Reshaping a minibinder against a DUF3800 domain-containing protein

The surface covered by this binder spanned strands, helices and loops of its target, a DUF3800 domain-containing protein. Both ends of the target chain contributed to it, and exposed hydrophobic side chains lay among polar groups. The binder had 71 residues and laid two helices across this patch.

Target sequence: MANFELFVDESCRDDYLLCAAVVPASDITAARRAMRDLKPKNRNRLHMKAETRNREQIITKFVQTSPIAEAHIFIGSLRGTRTTQRQVRTECLEALGYYAAESSVTRIVVESCSQDKQDHAAVAGALAAKGALDRVRVSIDVPTAHELLWAADLVAWAYGAGGWARASIAPLVTVHTL

Starting binder sequence: SIEEVEEYLDIAVRRLQRVREAMRRFSGGRDPASRQILRQLRHQARTAKRKIRRYRRELAALERAERRRRR

Computed backbone of the complex, before any changes:
């Protein structure tokens, strides 16, 4: 069976975007190195929102080196008055878990935030509902510990930005609208 | 495994298809931004084609090994 790992981050502009970067397990070491090569020397992680002057160069090098195989973006609407960002995030993480359960994914790494316990429960619950919890390891980690979370940050940011940025990464993205 | 390489190949083929679709959208644009995106898409197409060739070779080798094990 194939062995893919997912690295998950968000972007919130108009709608809520949850991005899962898909990396073959055999490519992890090379992909991490490629992401480190994209990071400015004066940073301890790559964060696209912080790289105002360098975004075009970073995105161009990212798509040229191609460190991830593909990405999935789960989009949730924030326009409903009864739907909070926390609720939309949970729905996106559940959709991600359902996708992973039906695929060759063996590991999911979600970027740490203020709701780690809720995030872990959402993904683990979706996996359990599909009988996949025993074969998919779910973890929460910080971007300074895992360079491939930066790939998810980059793709989410570029997709949300639209225009040239979205056009650059669009061929690697599959969109799931909730 | 054969199934593993088939999944990698499917992803690479899908990416190449999407790159070609994007190239068609930008091929009529004469503005600097369209030309820049088109150059980048050509590079992405070459990368996807190299991956497709690699995975096809790996698949053929795995299939040959599978046939040698059968009686």
């Amino acid at each position: 069976m194939a062995n893919f790992e997912l690295f998950v981050d968000e972007s919130c502009r108009d709608d809520y975007l949850l991005c899962a970067a898909v990396v073959p397990a055999s490519d992890i070491t090379a992909a991490r190195r490629a992401m480190r090569d994209l990071k400015p020397k004066n940073r301890n992680r790559l964060h696209m929102k912080a790289e105002t002057r360098n975004r075009e160069q970073i995105i161009t090098k990212f798509v040229q080196t191609s460190p991830i195989a593909e990405a999935h973006i789960f989009i949730g609407s924030l326009r409903g008055t009864r739907t909070t960002q926390r609720q939309v995030r949970t729905e996106c993480l559940e959709a991600l878990g359902y996708y992973a359960a039906e695929s060759s994914v063996t590991r999911i790494v979600v970027e740490s935030c203020s709701q780690d316990k809720q995030d872990h429960a959402a993904v683990a619950g979706a996996l359990a509902a599909k009988g996949a919890l025993d074969r998919v390891r779910v973890s929460i980690d910080v971007p300074t510990a895992h360079e491939l979370l930066w790939a998810a940050d980059l793709v989410a940011w570029a997709y949300g930005a639209g225009g040239w940025a979205r056009a650059s990464i669009a061929p690697l993205v599959t969109v799931h609208t909730l | 495994s054969i199934e593993e390489v088939e999944e990698y190949l499917d992803i690479a083929v899908r990416r190449l298809q999407r790159v070609r679709e994007a190239m068609r959208r930008f091929s009529g644009g004469r503005d600097p931004a369209s030309r820049q995106i088109l150059r980048q898409l050509r590079h992405q197409a070459r990368t996807a084609k190299r991956k497709i060739r690699r995975y096809r070779r790996e698949l053929a080798a795995l299939e040959r090994a599978e046939r040698r094990r059968r009686r």

Every structure and every effect on binding described here was computed, and none was measured in the lab. A script chose the substitutions, and each mutant was built on and compared with the current lead, the best design up to that point.

The first mutant, E7Q+I11Q, changed the binder's first helix. Glu7 had touched target Ala2 and Phe4 and hydrogen-bonded to Ser104, while Ile11 had rested against target Phe4, Ala69 and Glu70. By the model, this mutant was far less likely to bind, and it was dropped. It could not be placed reliably on the target. A polar glutamine may have suited the surface around target Phe4 poorly, but the lost charge at binder position 7 could also have mattered.

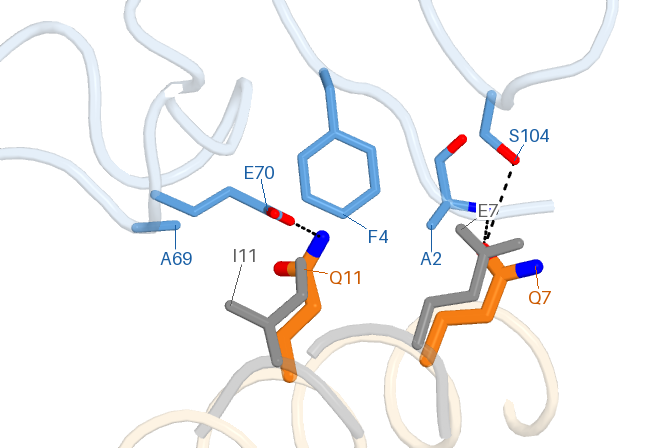
E7Q+I11Q near target Phe4, Ala69, Glu70 and Ser104, with old side chains in gray, new ones in orange and target residues in blue. These views use one predicted model apiece and draw its polar contacts as dashes; the text goes by what most predictions agree on, which may be fewer bonds.

Q44F, in the second helix, replaced a glutamine that touched target Val63 and hydrogen-bonded to the backbone of Ser168. The predicted likelihood of binding hardly moved, so the starting design stayed. Phe44 lay against target Val63, Ile169 and Leu172, while the binder's Arg14, Arg15 and Arg18 lost or exchanged polar partners. The added packing may have been offset by these changes and the missing backbone bond.

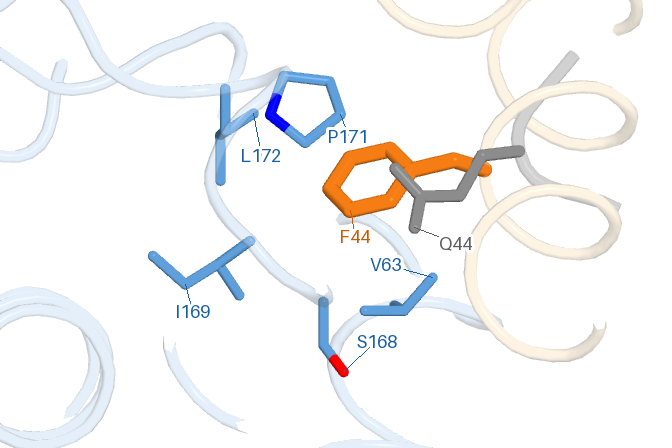
Q44F beside target Val63, Ser168, Ile169 and Leu172.

One helical turn away, Q40F replaced a glutamine that also touched target Val63 and hydrogen-bonded to Ser168. The model found this mutant more likely to bind, and it became the current lead. Phe40 nestled among target Glu56, Ile59, Thr60, Trp164 and Ser168, and nearby binder residues picked up contacts too. The ring probably filled the space between target helices better than glutamine had, burying more nonpolar surface.

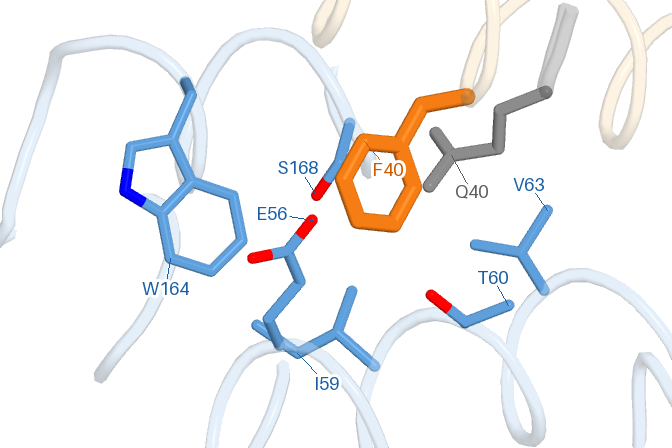
Q40F among target Glu56, Ile59, Thr60, Trp164 and Ser168.

R15N+Q36R altered both helices. Arg15 had hydrogen-bonded to target Ser66 and leaned on Pro171 and Leu172; Gln36 had hydrogen-bonded to target Glu56 and touched Trp164. Binding was more likely in the model, and both substitutions were carried forward. Asn15 hydrogen-bonded to the backbone of target Ala69, and Arg36 formed a salt bridge with target Glu56. Binder Tyr8 and Arg18 also gained bonds to the target backbone. The shorter asparagine may have let the first helix settle, or the charge pair may have helped, but neither was tested alone.

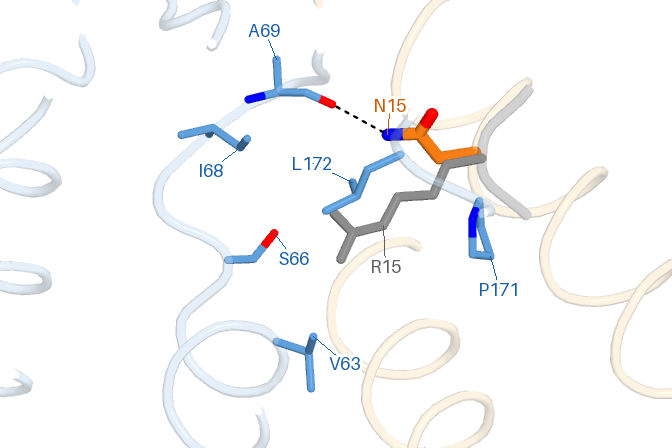
R15N near target Ser66, Ala69, Pro171 and Leu172.

Next came R18M+F40L. Arg18 had lain against target Pro171, hydrogen-bonding to Thr174 and the backbones of Pro171 and Val173, while Phe40 occupied the site by target Thr60 and Trp164. The mutant came out far less likely to bind in the model and was discarded. No trustworthy arrangement of the complex emerged. Methionine cannot reproduce arginine's hydrogen bonds and leucine fills less space than phenylalanine, so either loss could have been responsible.

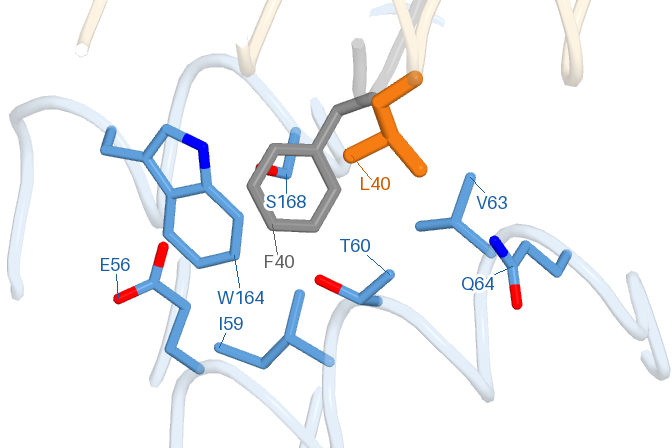
F40L amid target Ile59, Thr60, Val63, Trp164 and Ser168.

S1N changed the binder's first residue, which had no stable contact in the current lead. The model rated binding about equally likely, and the substitution was not kept. Asn1 only grazed target Met1, presumably too lightly to matter.

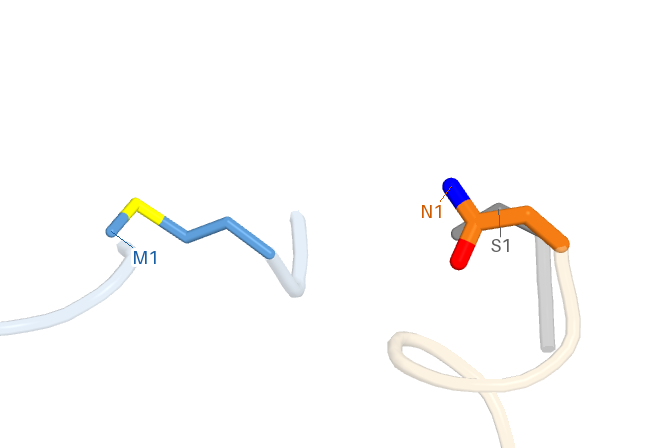
S1N next to target Met1.

I37M+Q44F paired a new substitution with one seen earlier. Ile37 had sat against target Trp164 and Ala167, and Gln44 had touched target Val63 and Pro171 while bonding to the Ser168 backbone. This mutant was more likely to bind, by the model, and took over as the current lead. Met37 kept the same partners, and Phe44 covered target Val63, Pro171 and Leu172. Binder Phe40 traded target Glu56 for Val63, while binder Arg36 lost its packing. The two rings plausibly formed a continuous hydrophobic face. Since Q44F had made no difference in the starting design, any benefit from it apparently depended on the other substitutions now present.

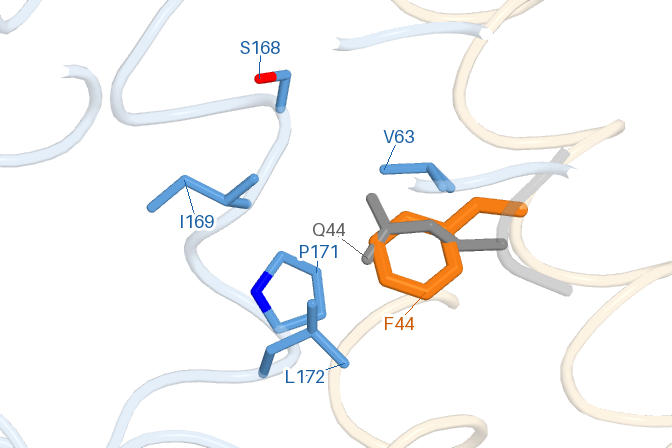
Q44F with target Val63, Ser168, Pro171 and Leu172.

R18W+R54H replaced two arginines. Arg18 had touched target Pro171 and hydrogen-bonded to Thr174 and the Val173 backbone, and Arg54 had made a salt bridge with target Asp27. The model judged binding far less likely, leaving the current lead in place. The mutant had no dependable placement on the target. Tryptophan probably could not supply arginine's hydrogen bonds, and a mostly neutral histidine is a weaker partner for aspartate. Both mutants lacking Arg18 had now fared very poorly, which suggested a role for it, although each carried a second change.

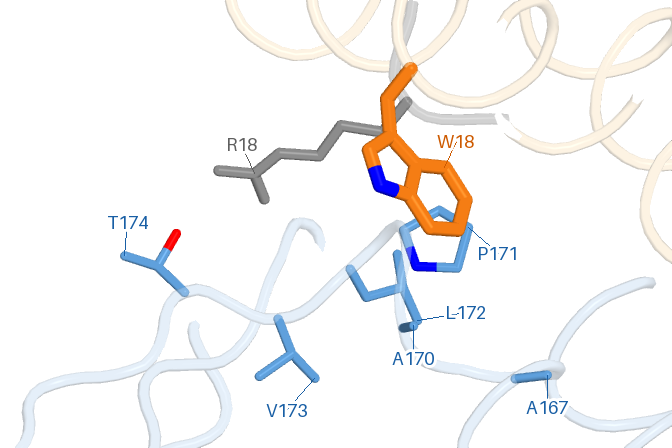
R18W, overlaid on the earlier design's pose, near target Pro171, Val173 and Thr174.

F44Q exchanged the ring lying on target Val63, Pro171 and Leu172 for the original glutamine. By the model, the mutant was less likely to bind, so Phe44 stayed. Gln44 retained only the contact with target Val63. This single change showed that phenylalanine contributed in this background, probably by covering the nonpolar proline and leucine.

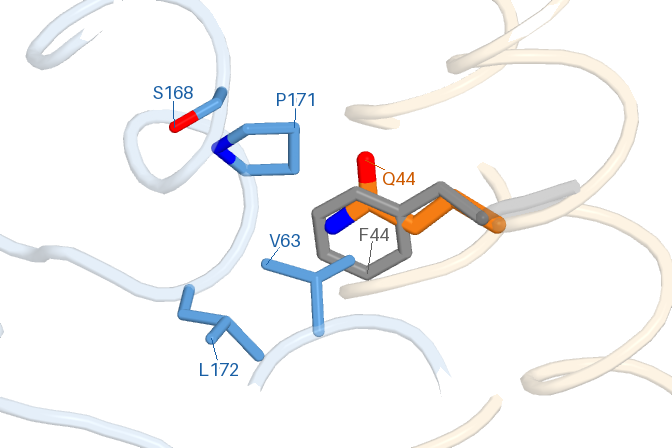
F44Q facing target Val63, Pro171 and Leu172.

In V19I+S34A, the first-helix valine had touched target Pro171, whereas the second-helix serine had no regular partner. Modelled binding was about as likely as before, and neither change was adopted. Ile19 met the same proline and Ala34 found no partner, so the extra methyl group at position 19 seemed to add little.

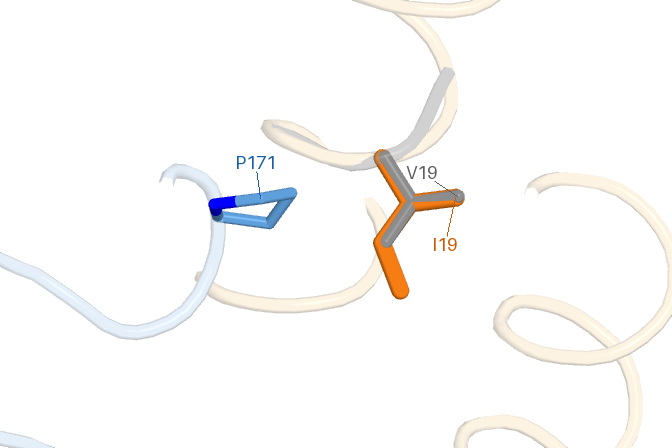
V19I beside target Pro171.

V19I+F44L again changed the valine on target Pro171, this time along with the ring on target Val63, Pro171 and Leu172. The pair made binding less likely in the model and was set aside. Both new residues kept their predecessors' partners, though binder Phe40 shifted from target Val63 toward Glu56 and Ile59. With V19I apparently harmless in the previous mutant, leucine was the likelier cause. Being hydrophobic may not have been enough at position 44 without the ring's size and flat shape.

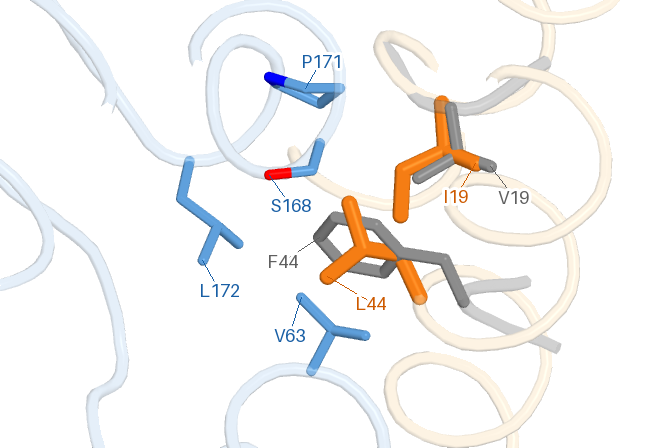
V19I+F44L near target Val63, Pro171 and Leu172.

S1N+E3A changed two residues at the start of the binder, neither in lasting contact with the target. The computed likelihood of binding was essentially unchanged, and the current lead stood. Both new residues brushed target Met1, and binder Glu4 came to rest against it, but contacts at this probably flexible edge appeared to count for little.

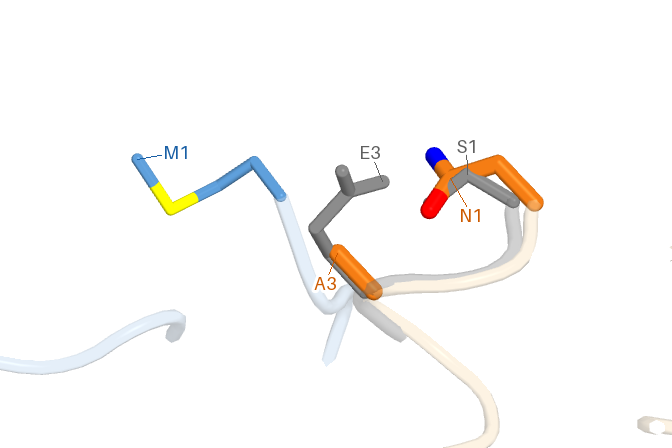
S1N+E3A alongside target Met1.

E63K reversed a charge far along the second helix, where Glu63 had no steady partner on the target. The mutant was about as likely to bind, by the model, and was not retained. Lys63 stayed clear of the target too, which probably explained the result.

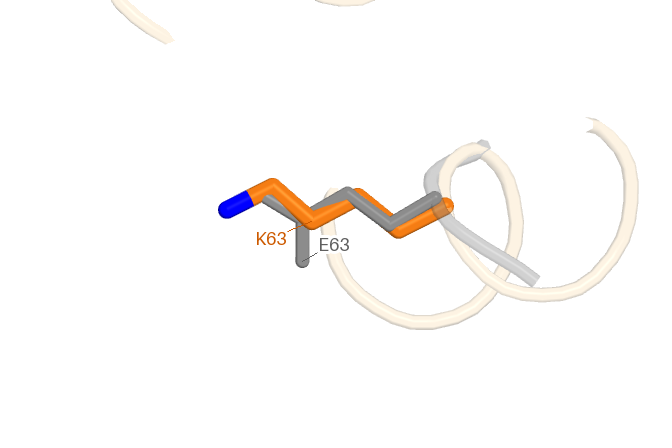
E63K, with no target residue close enough to be drawn.

H43Q replaced a second-helix histidine that had touched target Gln64 in the starting design but had no stable contact in the current lead. The model saw no real change in the chance of binding, so His43 remained. Gln43 barely reached target Gln64, suggesting a position on the rim of the interface.

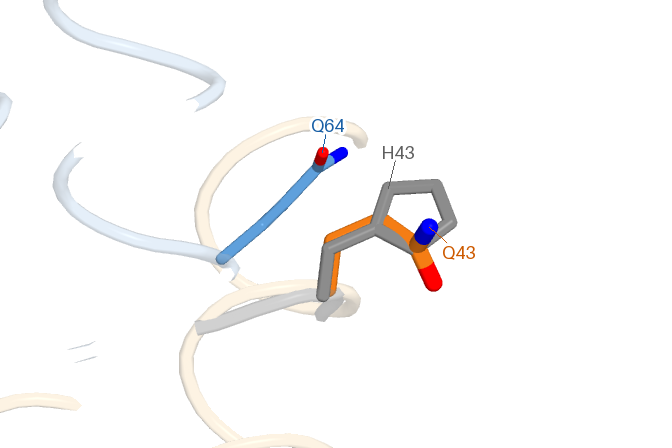
H43Q near target Gln64.

S1N+V19I combined changes to the unengaged terminal serine and the valine on target Pro171. Binding was predicted to be about equally likely, and the current lead was kept. Asn1 skimmed target Met1 and Ile19 stayed on the proline, apparently adding nothing of substance.

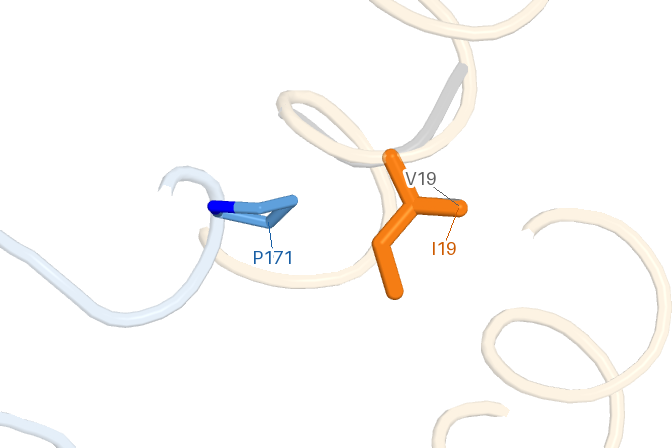
V19I against target Pro171.

The best design overall was therefore the one that emerged from the I37M+Q44F mutant, carrying R15N+Q36R+I37M+Q40F+Q44F. By the model, it was far more likely to bind than the starting design, and its interface was predicted with confidence.

Final binder sequence: SIEEVEEYLDIAVRNLQRVREAMRRFSGGRDPASRRMLRFLRHFARTAKRKIRRYRRELAALERAERRRRR

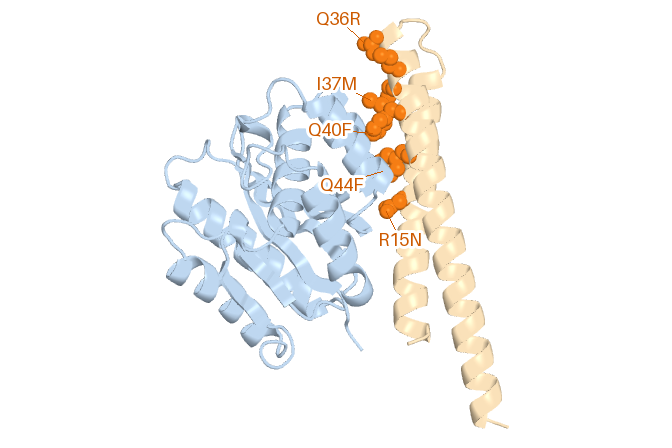
The final complex, with the target in pale blue, the binder in pale orange and the side chains that differ from the start as orange spheres.

Against this target, the predictions favored a hydrophobic center bordered by polar contacts. On the binder's second helix, that meant phenylalanine at position 40 against target Thr60, Val63 and Trp164, another at 44 over target Val63, Pro171 and Leu172, and a nonpolar residue at 37 beside target Trp164. On the first helix, Tyr8 and Ile11 covered target Phe4, and either valine or isoleucine served at 19.

Around that center, the favored design paired binder Glu7 with target Ser104, Arg14 with target Glu70, Arg18 with target Val173 and Thr174, Lys51 with target Ser66, and Arg54 with target Asp27. Binder Asn15 and Arg36 helped as a pair, although only Asn15 was among the final design's main contacts. The predictions argued against glutamine or leucine at 44 once the other substitutions were in place, and strongly against the paired replacements at 7 and 11, 18 and 40, or 18 and 54. The changes tried at the peripheral positions 1, 3, 34, 43 and 63 offered no predicted gain.